A nanobody against a DUF2384 domain-containing protein

The target was a DUF2384 domain-containing protein from Alcaligenaceae, and the sequence used may represent a single domain of it.

Target sequence: MTESQRVSSIKAGLQTIWADAIKNAFEVSSPNMLVLMNLSSSTLERRRKSAQPLDLVASERLDRIASVALMAEGVFEDQEAAARWMSSSNVALGGDAPVMLCETELGARQVRRVLNALEWGGVV

Starting nanobody: QVQLVETGGGLVQPGGSLRLSCTASGFISRLDVFTWYRQAPGKQRELVAVIAYNSDSTNYTDSVRGRFTISRDNTKNMVYLQMNSLKPEDTAVYYCNVDGNESWGQGTQVTVSS

This is the structural model for those sequences.
């Protein structure tokens, strides 16, 4: 997906099923998924029931997680290994799981730095 | 990029059933979301049904809920749309795609006519 297509998709709003895909891929608890999207459970369920897209904020947050995950898949060249890395506590990241650090853009930048270091053979 | 091939369309009477198939090739991520769309002449392409590649999560537009069922077989990289209780308003070219994929298949024509 090009950056232009990603911007268009985020502005149009991602479908709620994206939250399910991320939750399943990285074994994120339901409370933590709400934190990642900055949504209440009632708002998420209302949008799911009516097939309404998520708002801009939630959509951008999910896209950020997906983007970092795709980078990890490229680094590990193994989808399962990337998923395990994204969901596991990481000492180089202060003990947090990379997926949860993607709650903020600054956290996602830290995750990207570690991924870059791994690709070039460094330890971070 | 993912290449999609849609099959299974045809001419059917109101109340009839069809099963559409979508074969996907190329790189498919655990995060991918597959969507069936349809486009009637002179209308914009609209979402019909969605399924996550790696979960049981599905959703449908209201006009097809209860009549259509989306499913997948990840071992074959196939996505299906079982269409029951078909109505003339379901007449369209049906497409499948993965969110964010730029390439579209040729689609498969579904015509519901008495």
């Amino acid at each position: 997906m090009t950056e232009s297509q990603r911007v268009s998709s985020i502005k149009a709003g991602l479908q709620t099923i994206w939250a399910d895909a991320i939750k399943n891929a990285f074994e994120v608890s339901s409370p933590n998924m709400l934190v990642l999207m900055n949504l209440s459970s009632s708002t998420l369920e209302r949008r799911r029931k009516s097939a309404q897209p998520l708002d801009l904020v939630a959509s951008e947050r999910l896209d950020r997680i997906a983007s970092v995950a795709l980078m990890a898949e490229g680094v590990f060249e193994d989808q399962e290994a990337a998923a395990r890395w994204m969901s596991s506590s990481n000492v180089a990241l202060g003990g947090d799981a990379p997926v949860m650090l993607c709650e903020t853009e600054l956290g996602a930048r830290q995750v990207r730095r570690v991924l870059n270091a791994l690709e070039w053979g460094g330890v971070v | 990029q993912v290449q999609l091939v849609e099959t299974g369309g045809g001419l059917v009477q109101p109340g009839g059933s069809l099963r559409l198939s979508c074969t996907a090739s190329g790189f498919i991520s655990r995060l991918d979301v597959f969507t069936w769309y349809r486009q009637a002449p002179g209308k914009q392409r609209e979402l019909v049904a969605v399924i996550a590649y790696n979960s049981d999560s599905t959703n449908y537009t209201d006009s097809v809920r209860g009549r259509f069922t989306i499913s997948r077989d990840n071992t074959k990289n196939m996505v299906y749309l079982q269409m029951n209780s078909l109505k003339p308003e379901d007449t369209a070219v049906y497409y499948c795609n993965v969110d964010g994929n730029e390439s579209w298949g040729q689609g498969t024509q579904v015509t519901v006519s008495s």

The site was largely helical. It combined nonpolar target residues such as I17, W18, F26 and L70 with polar ones such as D20, N24, E73 and Q79, and took in the N-terminus.

All structures and effects on binding described here were computed, and none came from an experiment. Residues were numbered sequentially along each chain, without an antibody numbering scheme. Each trial mutated the best nanobody so far, called the parent sequence, and only a higher-ranking variant replaced it.

1. The mutation G100->W placed a large aromatic group at a CDR3 position with no side chain, in a nanobody that could not be placed reliably on the target. Predicted affinity increased, and the mutation was kept. W100 lay against target W18 and formed a main-chain hydrogen bond with the backbone of target M1. Its broad indole ring probably supplied an anchor that glycine could not.

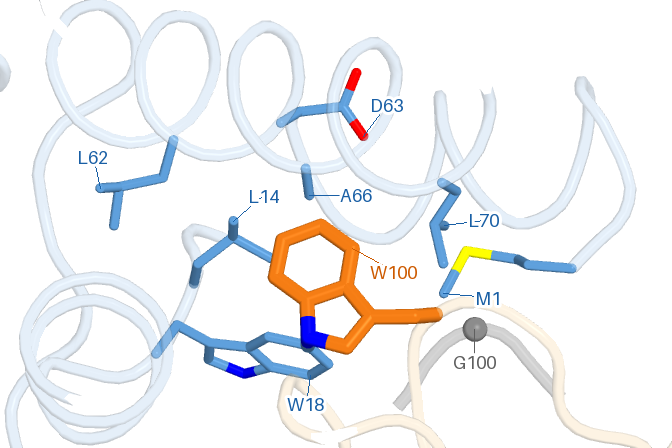
G100->W near target M1, W18 and L70, with the old binder laid onto the new pose, the old residue in gray, the new in orange and target residues in blue. The close-ups each come from a single predicted structure, whose polar contacts are dashed; the text follows the consensus of the predictions, so the two can differ.

2. D99->E and W100->G changed two CDR3 residues that rested on target W18, the latter also bonding to target M1. The variant ranked lower than the parent sequence. It had no dependable pose, as might be expected from undoing the first trial, although the effect of the longer acid could not be separated.

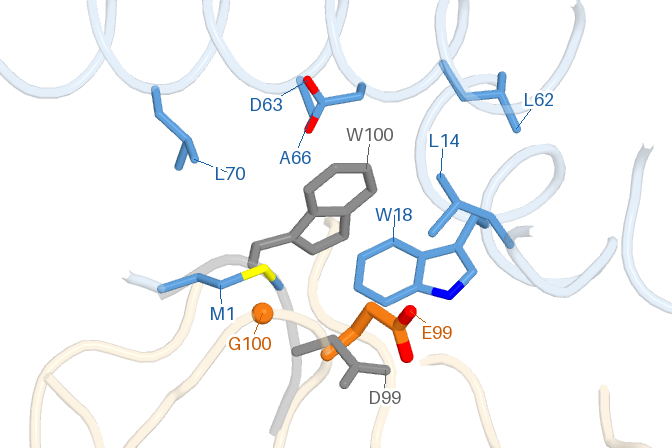
W100->G and D99->E near target M1, W18 and D63, with the variant laid onto the earlier design's pose.

3. In CDR1, I28->M replaced a residue whose backbone hydrogen-bonded to target Q79. Predicted binding was essentially unchanged. Methionine kept the bond, while a backbone bond from nanobody R30 moved from target Q79 to E73. A contact made through the main chain may depend little on the side chain.

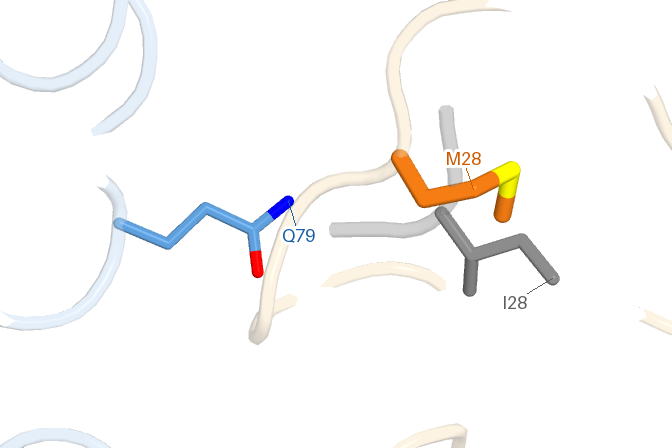
I28->M beside target Q79.

4. T58->A in CDR2 and N101->L in CDR3 altered residues that only grazed target I17 and M1, respectively. The variant ranked about level with the parent sequence. Both new residues remained peripheral, which probably explained the tolerance. Nanobody S57 lost its hydrogen bond and packing with target D20 at no evident net cost.

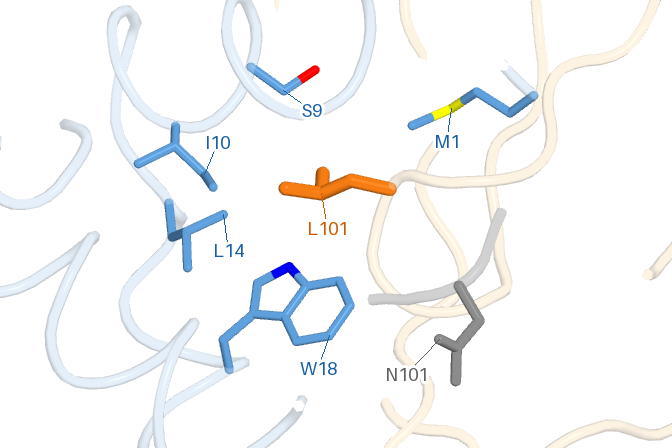
N101->L near target M1, L14 and W18, with the old binder laid onto the new pose.

5. S55->Q and N59->E were made together in CDR2, where S55 lay against target N24 and N59 hydrogen-bonded to the backbone of target R48. Predicted binding was weaker. No reliable pose remained. Glutamine may have been too long, or glutamate may have failed to replace asparagine as a hydrogen-bond donor, but neither was tested alone.

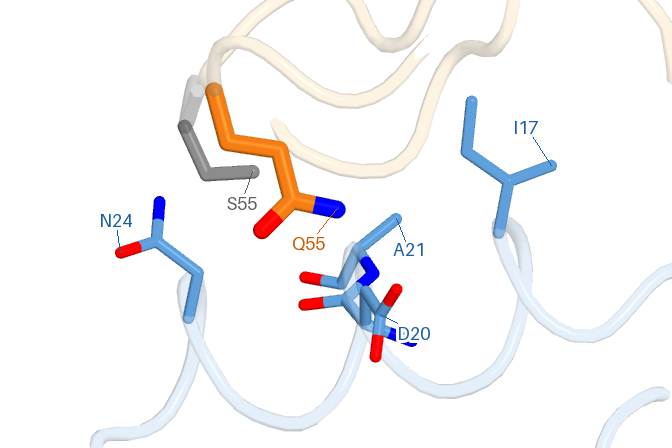
S55->Q near target D20, A21 and N24.

6. V33->F enlarged a CDR1 side chain that touched target I17 and W18. The result was a poorer predicted binder, which could no longer be placed with confidence. The space beside these target residues was probably too tight for a rigid phenyl ring.

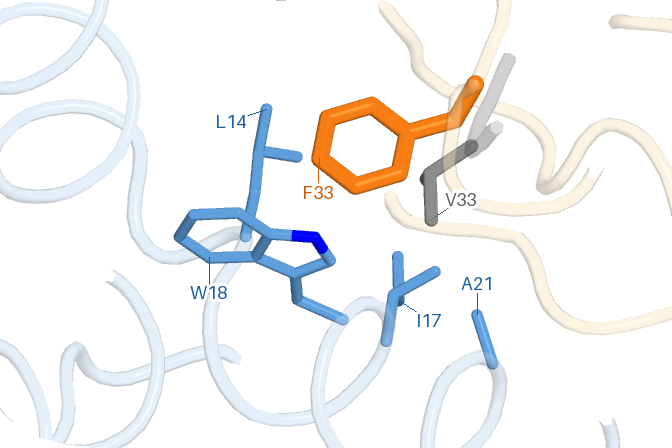
V33->F near target I17, W18 and A21.

7. R30->I was combined with N101->Q. R30 had met target Q79 through packing and a backbone hydrogen bond, whereas N101 scarcely reached target M1. The variant ranked higher and became the parent sequence. I30 packed against target A25 and bonded through its backbone to target E73, Q101 made no lasting contact, and nanobody N54 gained a bond to the backbone of target A21. A compact nonpolar residue plausibly suited this surface better than arginine, though the gain belonged to the pair.

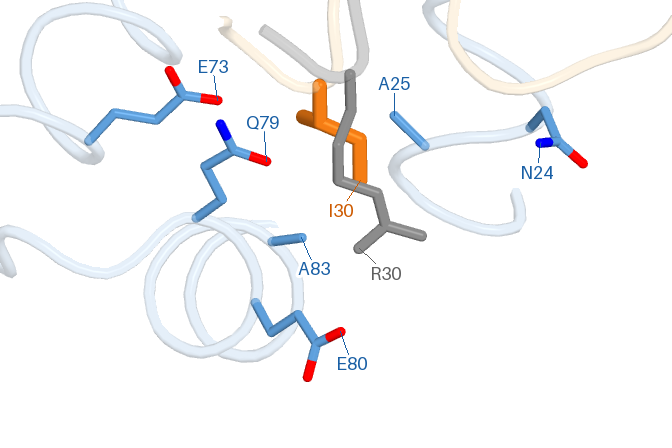
R30->I among target A25, E73 and Q79.

8. I28->L and S57->L introduced two leucines. The I28 backbone had bonded to target Q79, and S57 had rested on target I17 and D20. Predicted affinity decreased. Both leucines preserved those contacts, and only the bond from nanobody N54 to target A21 was lost. The contacts gave no clear explanation, although nonpolar bulk beside the charged D20 may have been unfavorable.

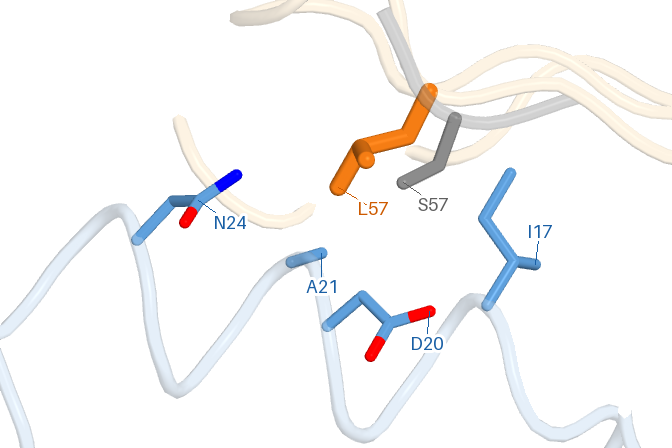
S57->L near target I17 and D20.

9. F27->V shortened a CDR1 residue lying against target E73, while S57->N replaced the serine beside target I17 and D20. This pair ranked below the parent sequence. V27 had no stable contact, whereas N57 kept both neighbors and added a hydrogen bond to D20. Either lost aromatic packing or the cost of desolvating a larger polar group could have outweighed that bond.

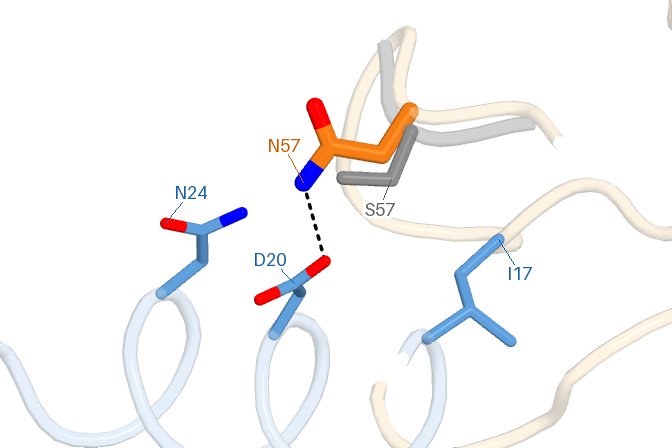
S57->N near target I17, D20 and N24.

10. L31->A trimmed a CDR1 side chain seated among target I22, F26 and A66, and I51->S changed a CDR2 residue that only brushed target I17. Predicted binding was much weaker. A31 reached only F26, and S51 made no steady contact. Among other changes, nanobody W100 lost target A66. An underfilled hydrophobic pocket was a likely cause, although serine at position 51 might also have disturbed CDR2.

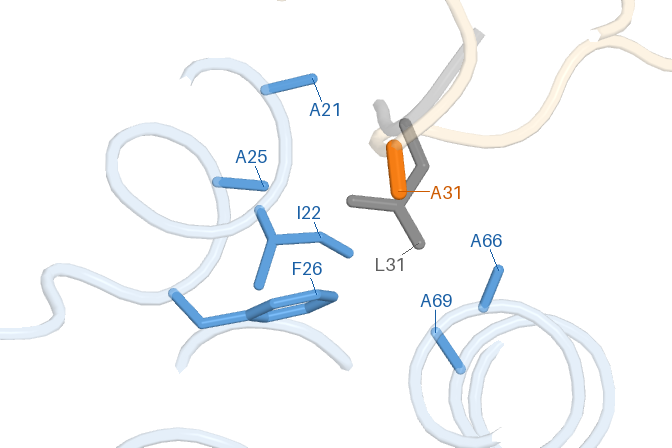
L31->A among target I22, F26 and A66.

11. I28->V and D99->N were conservative changes to residues contacting target Q79 and W18, respectively. Predicted affinity stayed about the same, and neither was carried forward. Both contacts survived, while nanobody F27 gained target Q79 and W100 lost target L70. Packing from position 99 apparently did not require a negative charge.

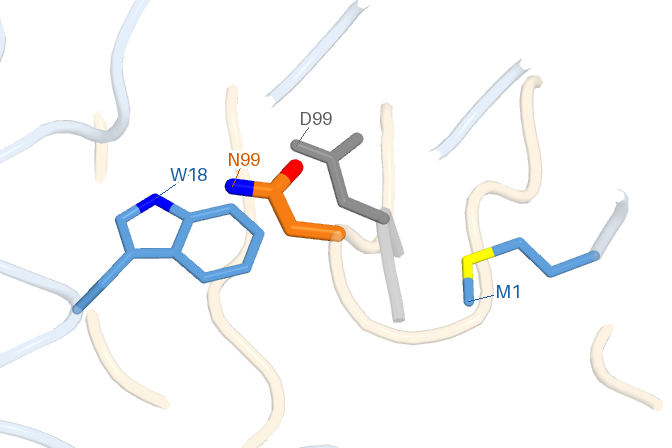
D99->N beside target M1 and W18.

12. F27->M exchanged the ring resting on target E73 for a flexible side chain. The variant was neither a better nor a poorer predicted binder. M27 made no persistent contact, and the bond from nanobody N54 to target A21 disappeared, so neither interaction seemed essential. This cast some suspicion on S57->N in trial 9, although valine and methionine need not behave alike.

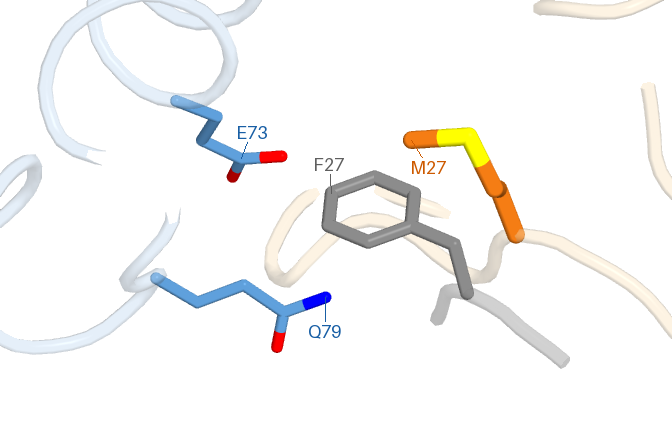
F27->M near target E73 and Q79.

13. V33->I was paired with D99->N. Both old residues touched target W18, and V33 also touched target I17. Predicted binding was stronger, and both mutations entered the parent sequence. The new residues kept the same partners, while nanobody N54 lost its bond to target A21 and E102 lost its packing on target M1, so the contacts did not explain the gain. Given trial 11, one possibility was that isoleucine filled a space too small for phenylalanine, but it was never tested alone.

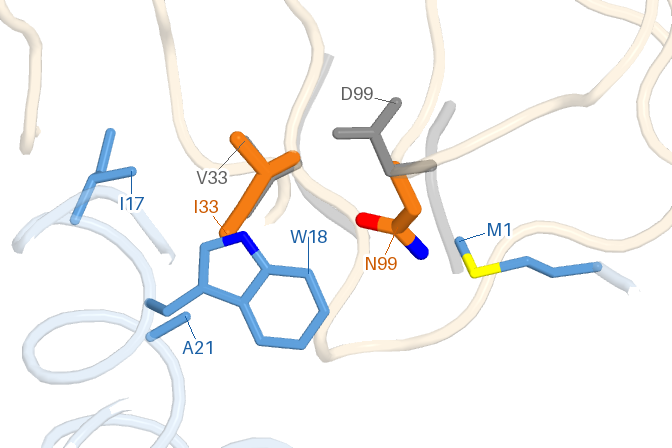
V33->I and D99->N near target M1, I17 and W18.

14. S29->K replaced a CDR1 serine that hydrogen-bonded to target E73. The variant was a better predicted binder and was retained. K29 packed along target L70 and E73, and nanobody I30 gained packing on E73 as F27 lost it. The long aliphatic stem of lysine probably covered more surface, and its charge may have complemented the glutamate.

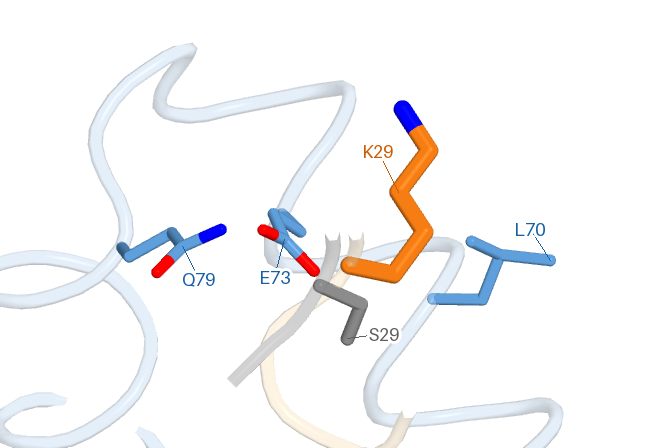
S29->K near target L70, E73 and Q79.

15. L31->I moved the branch point of a side chain surrounded by target A21, I22, F26 and A66. Predicted affinity increased, giving a new parent sequence. I31 kept these partners and also reached target W18. Nanobody I30 exchanged target A25 for F26, and K29 lost its packing on target E73. Because the two amino acids are isomers, the benefit most likely came from shape.

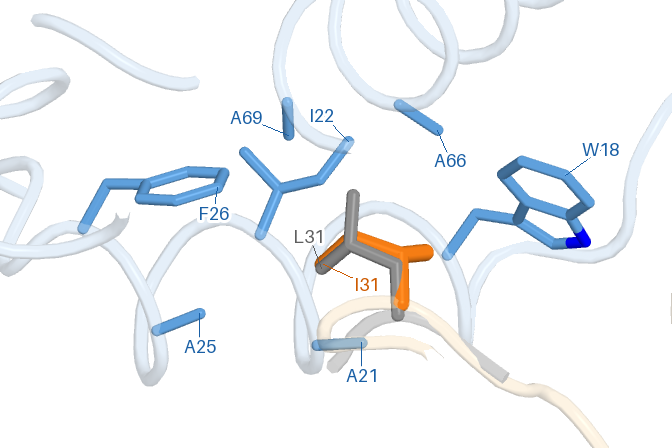
L31->I among target W18, A21, I22, F26 and A66.

16. S57->N and N99->Q lengthened one residue beside target I17 and D20 and another on target W18. The variant ranked far lower. N57 hydrogen-bonded to D20 but left I17, while Q99 stayed on W18. In CDR1, I31 lost target W18 and A21, and I30 lost its packing on target E73. The longer side chains may have eased the nanobody away from the hydrophobic surface.

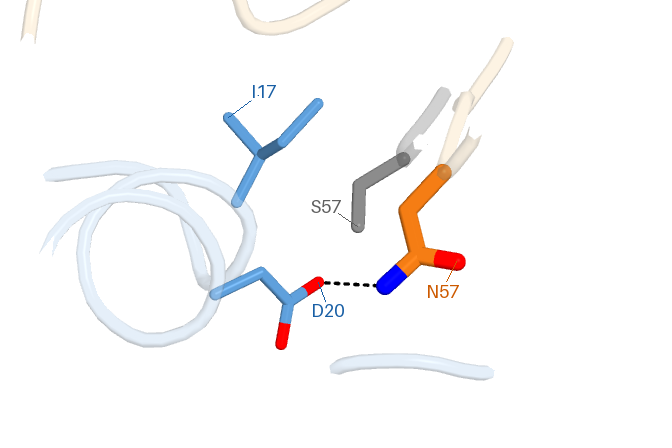
S57->N beside target I17 and D20.

17. I30->Y was made with E102->T. I30 had packed against target F26, E73, Q79 and A83, with a backbone bond to E73. E102, in CDR3, had touched target M1 and Q5, with a backbone bond to Q5. Predicted affinity decreased sharply. Y30 lay on target A25 and Q79, T102 packed and bonded with Q5 alone, and nanobody I31 lost target W18, A21 and I22. The bulky tyrosine may have unseated its neighbor, though threonine could have shared the blame.

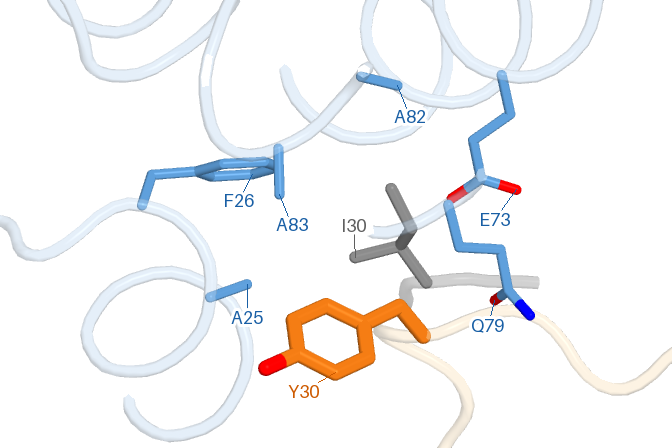
I30->Y among target A25, F26, E73 and Q79.

18. K29->S and E102->D shortened the lysine on target L70 and the glutamate on target M1 and Q5. A much poorer predicted binder resulted. S29 recovered its hydrogen bond to target E73, but D102 hardly reached its partners. Nanobody I30 lost packing on target F26 and E73, and I31 lost target W18. Reversing trial 14 probably accounted for part of the decline, and the shorter acid may have added to it.

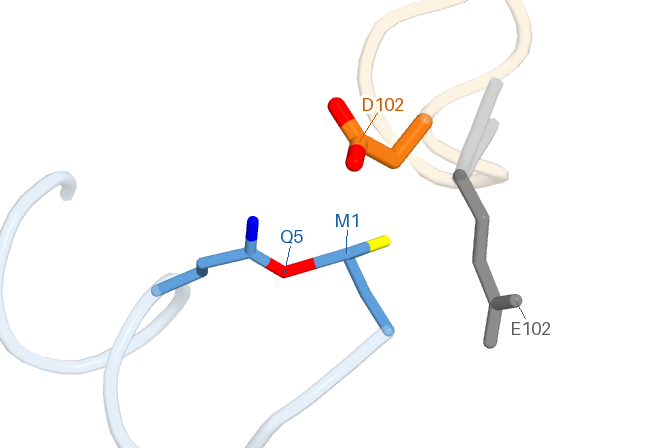
E102->D near target M1 and Q5, with the old binder laid onto the new pose.

19. D32->Y put an aromatic ring at a CDR1 position that had no consistent target contact. Predicted binding was weaker. Y32 reached target A25, but the pose shifted: nanobody K29 left target L70, I30 left target F26, and backbone bonding to target Q79 passed from I28 to K29 and I30. The new contact apparently came at the expense of a better arrangement of the loop.

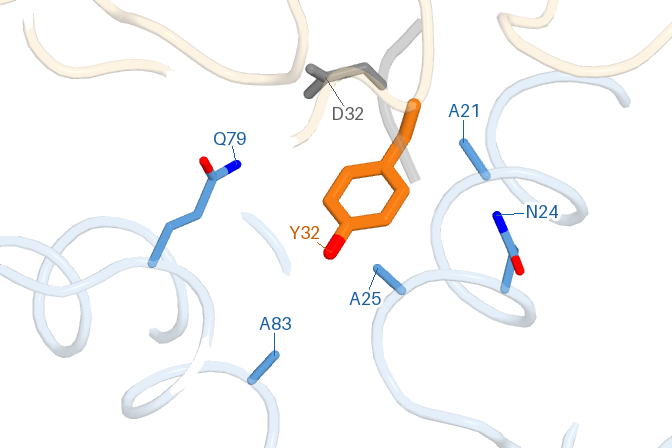
D32->Y near target N24, A25 and Q79, with the old binder laid onto the new pose.

The best design was that of trial 15, which carried S29->K, R30->I, L31->I, V33->I, D99->N, G100->W and N101->Q. It ranked far higher than the starting nanobody, and its interface was predicted with confidence.

Final nanobody: QVQLVETGGGLVQPGGSLRLSCTASGFIKIIDIFTWYRQAPGKQRELVAVIAYNSDSTNYTDSVRGRFTISRDNTKNMVYLQMNSLKPEDTAVYYCNVNWQESWGQGTQVTVSS

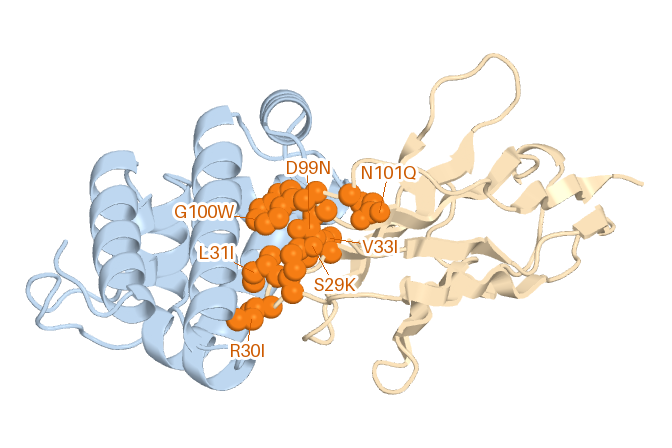
The whole final complex, with the target in pale blue, the nanobody in pale orange and the side chains that differ from the start as orange spheres.

Overall, the predictions favored a binder that covered the nonpolar surface around target W18 from both CDR1 and CDR3. Tryptophan at nanobody position 100 spanned target M1, R6, W18, A66, S67 and L70 and hydrogen-bonded to D63. In CDR1, the favored side chains were branched and aliphatic, with I30 against target F26 and A83, I31 among target W18, A21, I22, F26 and A66, and I33 on target I17 and W18. Lysine was preferred to serine at position 29, beside target L70. Around this core, the best design had a small S57, polar S55, N59 and N99, and a long E102, although these positions were varied only in paired mutations. Nanobody positions 27, 28, 58 and 101 tolerated some substitution.

The predictions disfavored the aromatic residues tried at nanobody positions 32 and 33, along with variants that included tyrosine at 30, a truncated side chain at 31 or 100, or a larger one at 57. An added hydrogen bond at the rim did not rescue variants that loosened the central hydrophobic packing.